Fitting a nanobody to a DUF4377 domain-containing protein

How can one binder satisfy a surface that is partly oily and partly polar? On this DUF4377 domain-containing protein from Bacteroidota, the site spans strands, loops and a little helix, mixing aliphatic and aromatic side chains with charged ones. A partner must cover nonpolar surface without stranding polar groups.

Target sequence: MRNFILILTAITLASVTCNREGESCHRKITIINHSTNSIVQALNIKNAAGKCFLTGSILLPEEIYEYTNRSCFEDILSAGETFEFYLIDPNHYNTPGIFYDCDSIEIKNTILKHYLLTLDELKSINFTVNYP

Starting nanobody: EVQLVESGGGLVQTGGSLRLSCTASGSISIFYAMGWYRQVPGTQYELVAGIANNGRTIYEDSVKGRFTISRDNAKNTLYLQMNSLKPEDTGMYYCAGFRYRGPGISWGQGTQVTVSS

Here is the predicted structure of the unmutated complex.
Amino acid sequence: MRNFILILTAITLASVTCNREGESCHRKITIINHSTNSIVQALNIKNAAGKCFLTGSILLPEEIYEYTNRSCFEDILSAGETFEFYLIDPNHYNTPGIFYDCDSIEIKNTILKHYLLTLDELKSINFTVNYP
Amino acid sequence: EVQLVESGGGLVQTGGSLRLSCTASGSISIFYAMGWYRQVPGTQYELVAGIANNGRTIYEDSVKGRFTISRDNAKNTLYLQMNSLKPEDTGMYYCAGFRYRGPGISWGQGTQVTVSS
Repeated sequence: MRNFILILTAITLASVTCNREGESCHRKITIINHSTNSIVQALNIKNAAGKCFLTGSILLPEEIYEYTNRSCFEDILSAGETFEFYLIDPNHYNTPGIFYDCDSIEIKNTILKHYLLTLDELKSINFTVNYP
Repeated sequence: EVQLVESGGGLVQTGGSLRLSCTASGSISIFYAMGWYRQVPGTQYELVAGIANNGRTIYEDSVKGRFTISRDNAKNTLYLQMNSLKPEDTGMYYCAGFRYRGPGISWGQGTQVTVSS
């Protein structure tokens, strides 16, 4: 069983086994910042020992960020796994692009929302996360 | 749109060194972070080393002190210097770039590293 929460399996091998983007194969999750404030989208990255790091970028009001994968999310989340990411307050994310320990007090106090989305939840929102 | 191509892998004996390169087809300034991942066949991908836009780095504990990640913005290239190689470092090594805007993550095709006893 692969750990899909922490590892993006976006190997660029040519795959002709998945349908084009659509009903049975989605390769994109869209994040839209509808708030009036800037936010930071962040993926958690774990090393082999499971230690978590966050790195991300700023999304301005009404800005869109797209998480893409070479494999269909239907395939990688099929056993009840979740797609995980964070939205973080940029005022406490001192340096964009830096790797932060996920367990640090600075990060814990800055998390606006932590998403753990199953395939069914993603389908129910049409693979589009609207913040707030 | 930006393609990443790894090179520099190969067969090397225990204690040896290799330098991996990851060359982008465009400016790497579009990435807020870049990293090297590896996969041992039949296992999950693991982050080996990462470098943020401000130059800060992270390393997996097993490679700290032996591996050094760096980037050359003028050449649009990410490097991994691997010293004191061990058989457990064997695997397929992938370059990844994490974009500020637009479609998520750019990945390379991988380069094989094999460390013999």

Every structure and change in binding described here is computed, and none is measured. Numbering runs sequentially along each chain, without an antibody scheme. Substitutions are always in the nanobody, and the residues they touch are the target's. Each variant is compared with its parent, the best design up to that point.

Q: Ala52 in CDR2 rests against target Gly97, Ile98 and Phe99, while Pro103 in CDR3 grazes Glu66 and Thr68. What follows from alanine 52 to serine with proline 103 to asparagine?

A: Predicted affinity rises, and this variant becomes the parent. Ser52 packs against Gly97 and Phe99, while Asn103 only brushes Glu66. The pose shifts: binder Tyr45 and Tyr94 reach target Arg70, and binder Gly102 pairs its backbone with Glu66. Removing proline may let the loop settle, but neither substitution is tested alone.

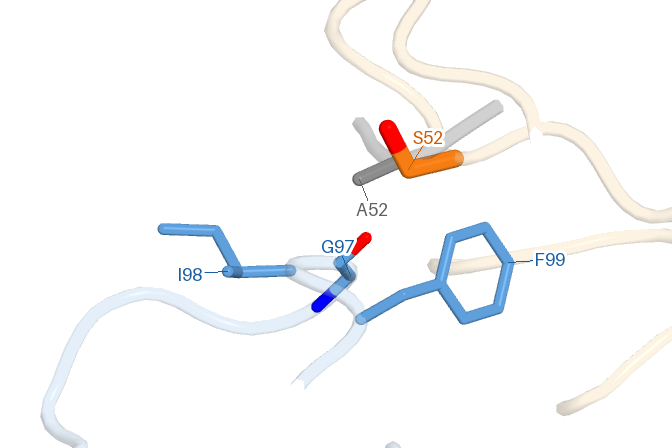
Alanine 52 to serine beside target Gly97, Ile98 and Phe99, with the old side chain gray, the new one orange and target residues blue. Each close-up shows one of several predicted models, with close polar atoms joined by dashes; the description keeps to bonds found in a majority of the models.

Q: Asn54 in CDR2 skims target Ile98. In CDR3, the backbones of Arg99 and Tyr100 hydrogen-bond to Tyr65 and Ser57 respectively, and Tyr100 lies against Pro96. What about asparagine 54 to aspartate, arginine 99 to serine and tyrosine 100 to arginine?

A: The modelled interface deteriorates, and the parent stays. The variant cannot be placed reliably, so contacts offer no explanation.

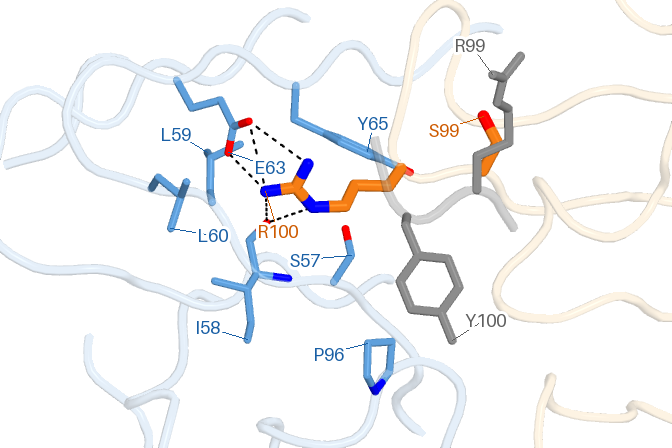
Tyrosine 100 to arginine and arginine 99 to serine near target Ser57, Tyr65 and Pro96.

Q: Tyr32 in CDR1 hydrogen-bonds to target Gln41 and covers Thr55, Gly56, Ser57 and Gly97. Tyr100 meets Ser57 and Pro96, and Ile105 in CDR3 grazes Leu43, Glu66 and Thr68. How do tyrosine 32 to aspartate, tyrosine 100 to arginine and isoleucine 105 to proline fare?

A: Together they are expected to enhance affinity, and all three carry forward. Asp32 touches Ile98, Pro105 packs against Tyr67, and Arg100 packs against and hydrogen-bonds to both Ile58 and Thr95. The framework gains contacts with target Ile45, Ser71 and Leu77, though CDR3 loses backbone bonds to Tyr65 and Glu66. Arg100 also appears in the previous variant, so its accompanying substitutions evidently matter.

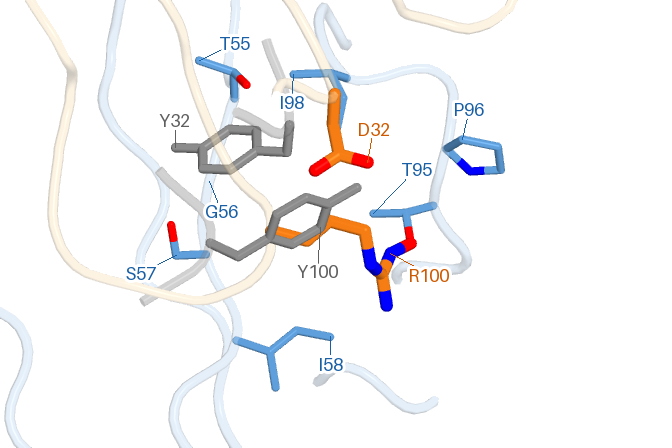
Tyrosine 32 to aspartate and tyrosine 100 to arginine near target Ile58, Thr95 and Ile98.

Q: Ser52 now only skims target residues 97 to 99. Gly104 in CDR3 pairs its backbone with Glu66 and Thr68, and Pro105 sits against Tyr67. What comes of serine 52 to alanine, glycine 104 to proline and proline 105 to valine?

A: Predicted affinity falls sharply, and no dependable pose emerges. Proline has no backbone NH, so it may disrupt the pairing at 104, although the other substitutions could contribute.

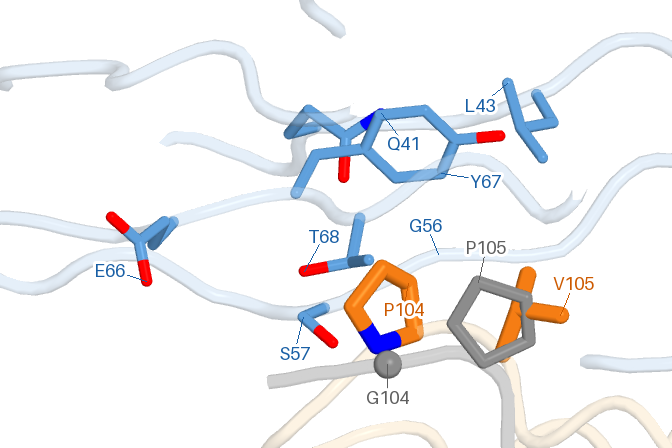
Glycine 104 to proline and proline 105 to valine near target Glu66, Tyr67 and Thr68.

Q: Gly50 in CDR2 lightly touches target Phe99, with Ser52 and Gly104 placed as above. What happens with glycine 50 to methionine, serine 52 to isoleucine and glycine 104 to tyrosine?

A: The modelled interface deteriorates badly, leaving the binding geometry uncertain. All three side chains grow, so crowding is plausible.

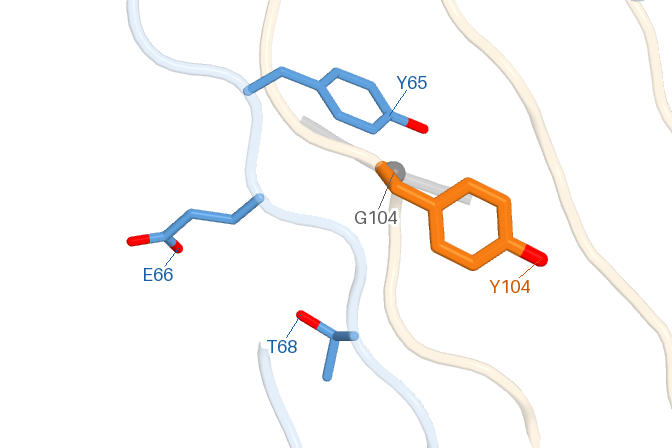
Glycine 104 to tyrosine near target Tyr65, Glu66 and Thr68.

Q: Phe98 in CDR3 packs against target Leu43, Ile45 and Thr55. What does phenylalanine 98 to histidine do?

A: The modelled interface improves, making this the new parent. His98 touches Thr55 and Phe99. Binder Ser52 gains a hydrogen bond to the Phe99 backbone and Asp32 reaches Gly97, while packing on target Leu77 and Ile58 is lost. The smaller, more polar ring may let neighboring loops seat better.

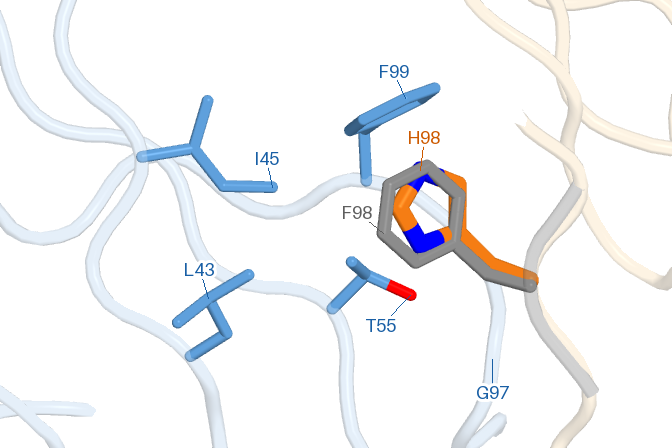
Phenylalanine 98 to histidine among target Leu43, Ile45, Thr55 and Phe99.

Q: Asp32 touches target Gly97, binder Ile58 in CDR2 contacts Phe53 and Phe99, and His98 meets Thr55 and Phe99. What about aspartate 32 to tyrosine, isoleucine 58 to lysine and histidine 98 to arginine?

A: This combination is expected to reduce affinity greatly, and it yields no trustworthy pose. Two long, positive side chains may be poorly suited to this aromatic patch, but their effects cannot be separated from that of Tyr32.

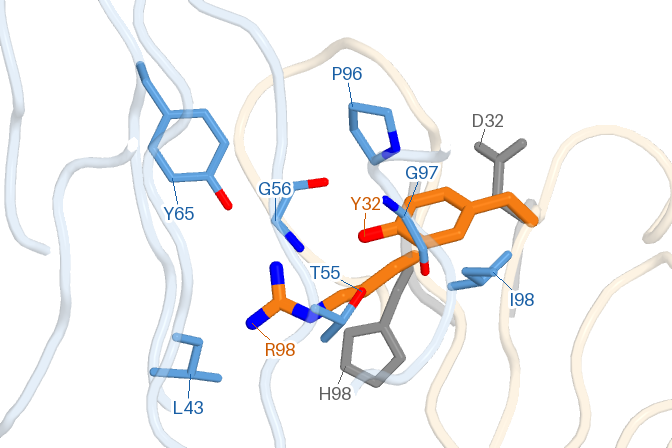
Histidine 98 to arginine and aspartate 32 to tyrosine, laid onto the parent's pose near target Leu43, Thr55 and Gly97.

Q: Ala33 in CDR1 lies against target Ile98 and Phe99. What is the effect of alanine 33 to phenylalanine?

A: Predicted affinity falls. The ring packs against Ile45 and Phe53 instead. Despite new framework hydrogen bonds to target Ser71, binder Leu47 loses its backbone pairing with Lys46, and Asp32 and Ser52 lose packing on Gly97 and Ile98. The bulk probably displaces the nanobody from that target loop.

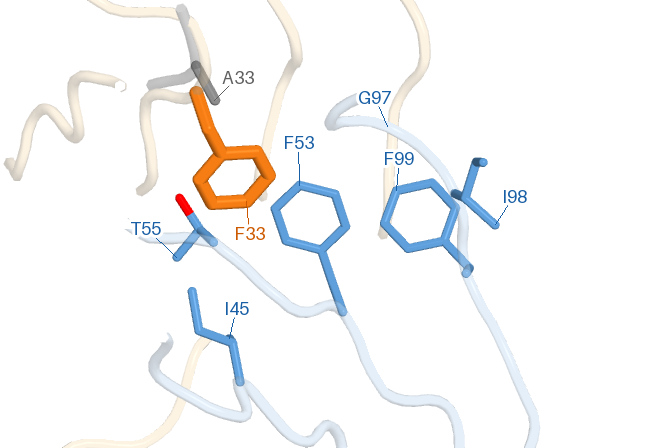
Alanine 33 to phenylalanine near target Ile45, Phe53, Ile98 and Phe99.

Q: Ser52 packs against target Ile98 and hydrogen-bonds to the Phe99 backbone. Arg99 bonds through its backbone to Ser57, as Gly104 does to Tyr65, Glu66 and Thr68. How do serine 52 to arginine, arginine 99 to leucine and glycine 104 to asparagine fare?

A: The modelled interface deteriorates severely. Arg52 keeps only the Ile98 packing, Leu99 just brushes Gly56 and Ser57, and Asn104 bonds only to Tyr65. Losing hydrogen bonds at all three positions likely explains the result.

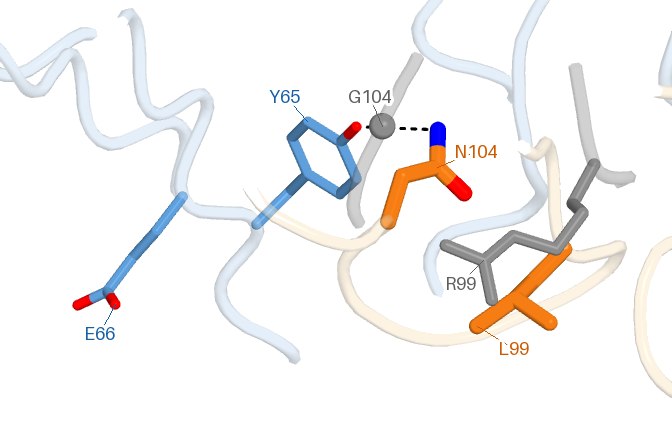
Glycine 104 to asparagine and arginine 99 to leucine, with target Tyr65 and Glu66.

Q: Arg100 pairs its backbone with target Ile58 and rests against Pro96, while Gly104 runs along the Glu66 strand. What follows from arginine 100 to aspartate with glycine 104 to phenylalanine?

A: Predicted affinity drops steeply, with no credible pose to inspect. Reversing a charge on this acid-bearing surface, crowding the strand, or both could be responsible.

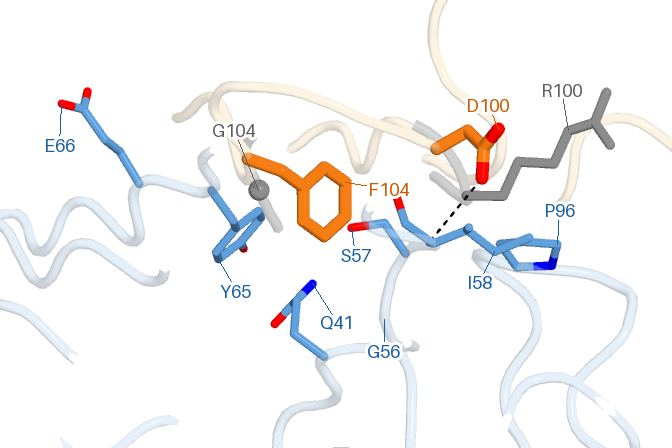
Glycine 104 to phenylalanine and arginine 100 to aspartate near target Ile58, Glu66 and Pro96.

Q: Arg101 in CDR3 packs against target Leu60 and forms a salt bridge with Glu63, between the backbone contacts of Arg100 and Gly104. What about arginine 100 to methionine, arginine 101 to glutamine and glycine 104 to serine?

A: A large fall in affinity is predicted, and the placement is unreliable. Two positive charges disappear along with the glycine, so the cause remains open.

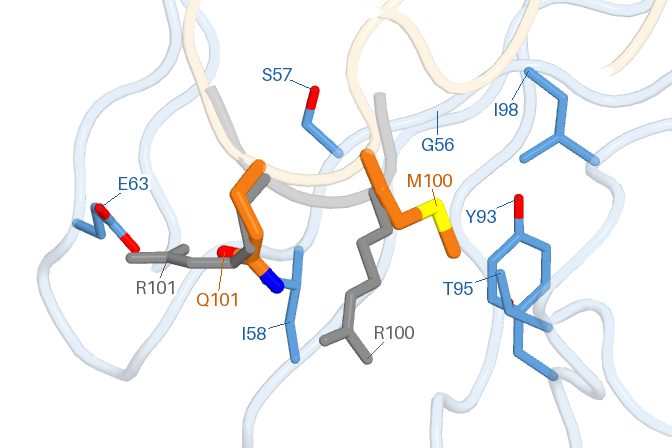
Arginine 100 to methionine and arginine 101 to glutamine near target Ser57, Ile58 and Glu63.

Q: Ala33 contacts target Ile98 and Phe99, and Gly102 in CDR3 grazes Ser57 and Tyr65. What comes of alanine 33 to tyrosine with glycine 102 to phenylalanine?

A: The modelled interface deteriorates greatly, without a convincing pose. This fits the idea that position 33 has little room for a ring, though Phe102 may also interfere.

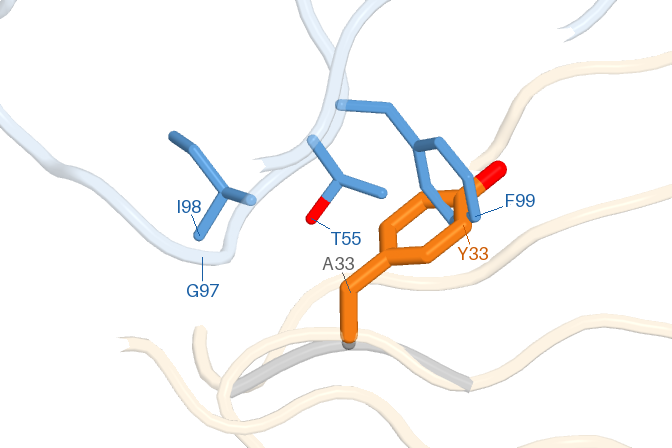
Alanine 33 to tyrosine, laid onto the parent's pose near target Thr55, Ile98 and Phe99.

Q: Asn103 now packs against target Glu66 and hydrogen-bonds to its backbone. What does asparagine 103 to aspartate do?

A: Predicted affinity is essentially unchanged, and the parent stays. Asp103 preserves both contacts despite bringing a like charge near Glu66. Shape and hydrogen bonding seem to matter more here than charge.

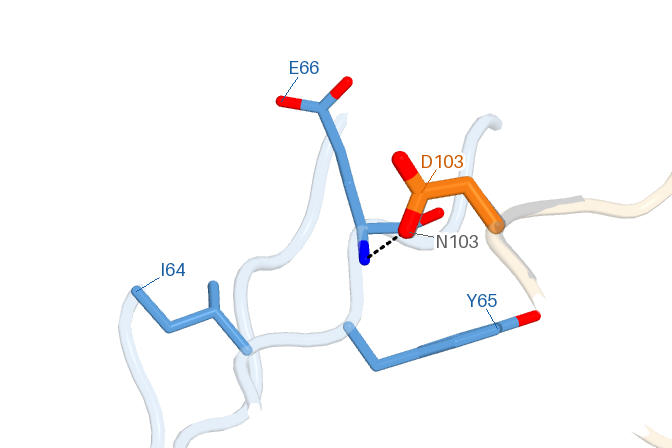
Asparagine 103 to aspartate beside target Ile64, Tyr65 and Glu66.

Q: In CDR2, Gly50 and Ile51 skim target Phe99, while Ile58 packs against Phe53 and Phe99. How do glycine 50 to alanine, isoleucine 51 to methionine and isoleucine 58 to methionine fare?

A: They are expected to reduce affinity. Ala50 packs against Phe99, Met51 makes no lasting contact, and Met58 keeps both aromatic partners. However, binder Ala33 and Ser52 lose their hold on Phe99, and Asp32 leaves Gly97, suggesting that the new packing displaces more useful contacts.

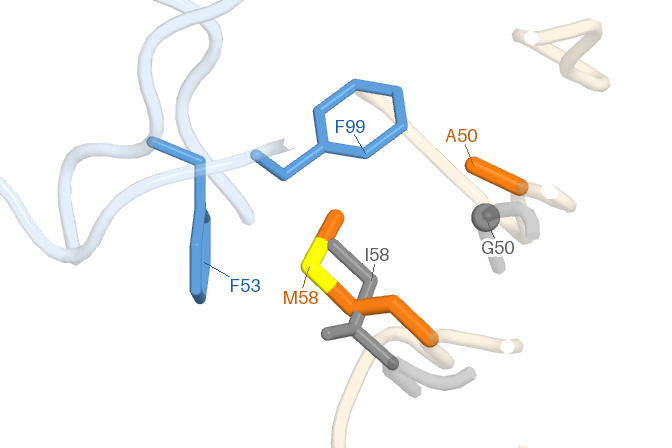
Isoleucine 58 to methionine and glycine 50 to alanine near target Phe53 and Phe99.

Q: Asn103 has its hydrogen bond and packing with target Glu66. What is the effect of asparagine 103 to leucine?

A: Predicted affinity falls. Leu103 merely brushes Tyr65 and Glu66, binder Gly104 loses its bonds to Tyr65 and Thr68, and Ser52 loses its bond to Phe99. Since aspartate is tolerated, a small polar side chain probably helps hold the loop against the strand.

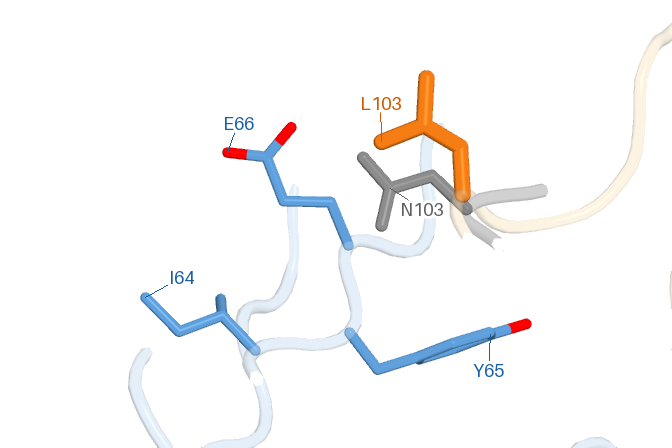
Asparagine 103 to leucine beside target Ile64, Tyr65 and Glu66.

Q: Arg101 contacts target Leu60 and the charged Glu63. What happens with arginine 101 to asparagine?

A: The modelled interface holds about level, and the parent is kept. Asn101 only grazes Ser57 and Ile58. The lost salt bridge apparently contributes little, perhaps because water competes for its charges.

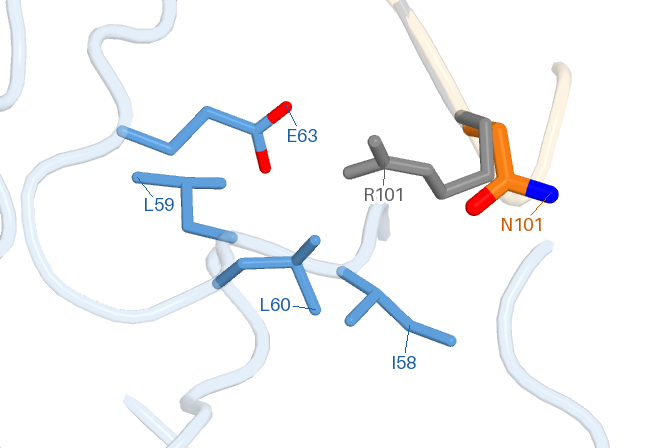
Arginine 101 to asparagine near target Ile58, Leu60 and Glu63.

Q: In CDR2, Gly50 lightly touches target Phe99, and Asn53 skims Ile98. What about glycine 50 to phenylalanine with asparagine 53 to valine?

A: The pair is expected to reduce affinity. Phe50 packs against Ile45 and Thr55, and Val53 grazes Pro96. Binder Asp32, Ala33 and Glu46 lose contact with Gly97, Phe99 and Asn47 respectively. Added bulk at 50 may again disturb the fit.

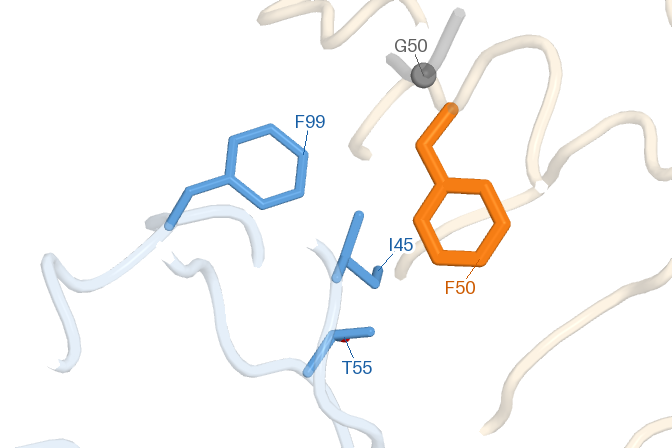
Glycine 50 to phenylalanine among target Ile45, Thr55 and Phe99.

Q: Asp32 meets target Gly97, binder Ile58 meets Phe53 and Phe99, and Pro105 meets Tyr67. What follows from aspartate 32 to leucine, isoleucine 58 to leucine and proline 105 to histidine?

A: Predicted affinity falls a long way. With the pose in doubt, contacts cannot identify which substitution matters.

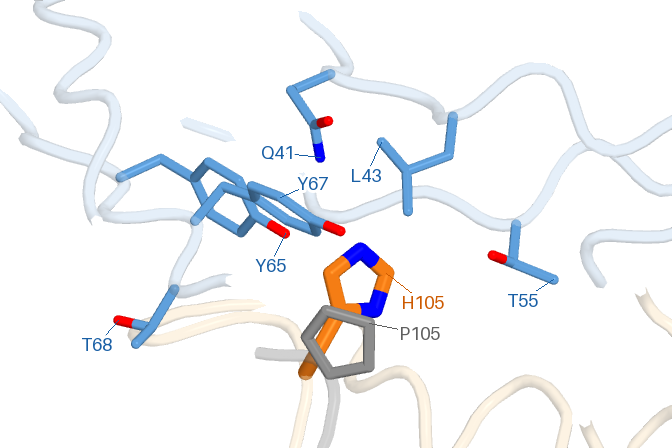
Proline 105 to histidine near target Leu43, Tyr65, Tyr67 and Thr68.

The best design is the variant that introduces His98, and it also carries Asp32, Ser52, Arg100, Asn103 and Pro105. Its interface is modelled with confidence, and its predicted affinity is far above that of the starting nanobody.

Final nanobody: EVQLVESGGGLVQTGGSLRLSCTASGSISIFDAMGWYRQVPGTQYELVAGISNNGRTIYEDSVKGRFTISRDNAKNTLYLQMNSLKPEDTGMYYCAGHRRRGNGPSWGQGTQVTVSS

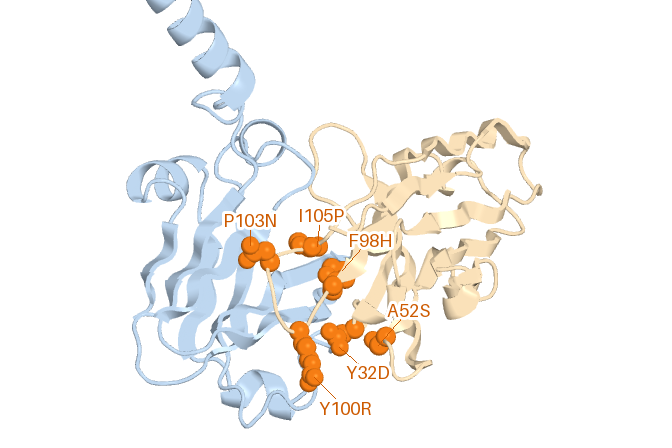
The final complex, with the target pale blue, the binder pale orange and side chains that differ from the start as orange spheres.

For this target, the predictions favor backbone pairing and compact side chains. In CDR3, Arg99 and Arg100 bond through their backbones to target Ser57 and Ile58, and Gly104 bonds to Tyr65, Glu66 and Thr68. Keep that glycine: every variant replacing it is predicted to bind far more weakly, though always alongside other substitutions. Position 103 suits asparagine or aspartate over leucine, Pro105 supplies packing on Tyr67, and the salt bridge at 101 appears optional.

Around target Phe53, Ile98 and Phe99, the models favor small residues at binder positions 33, 50 and 52, with a serine hydroxyl at 52, nonpolar isoleucine at 58, and histidine over phenylalanine at 98. The evidence for 50, 52 and 58 comes only from combined substitutions. The framework also carries the interface, with Tyr37 and Leu47 on target Ile45, Gln39 on Ser71, and Tyr94 and Trp107 on Arg70. The predictions argue against adding bulky rings at 33 or 50, and against trading backbone hydrogen bonds for extra nonpolar contact.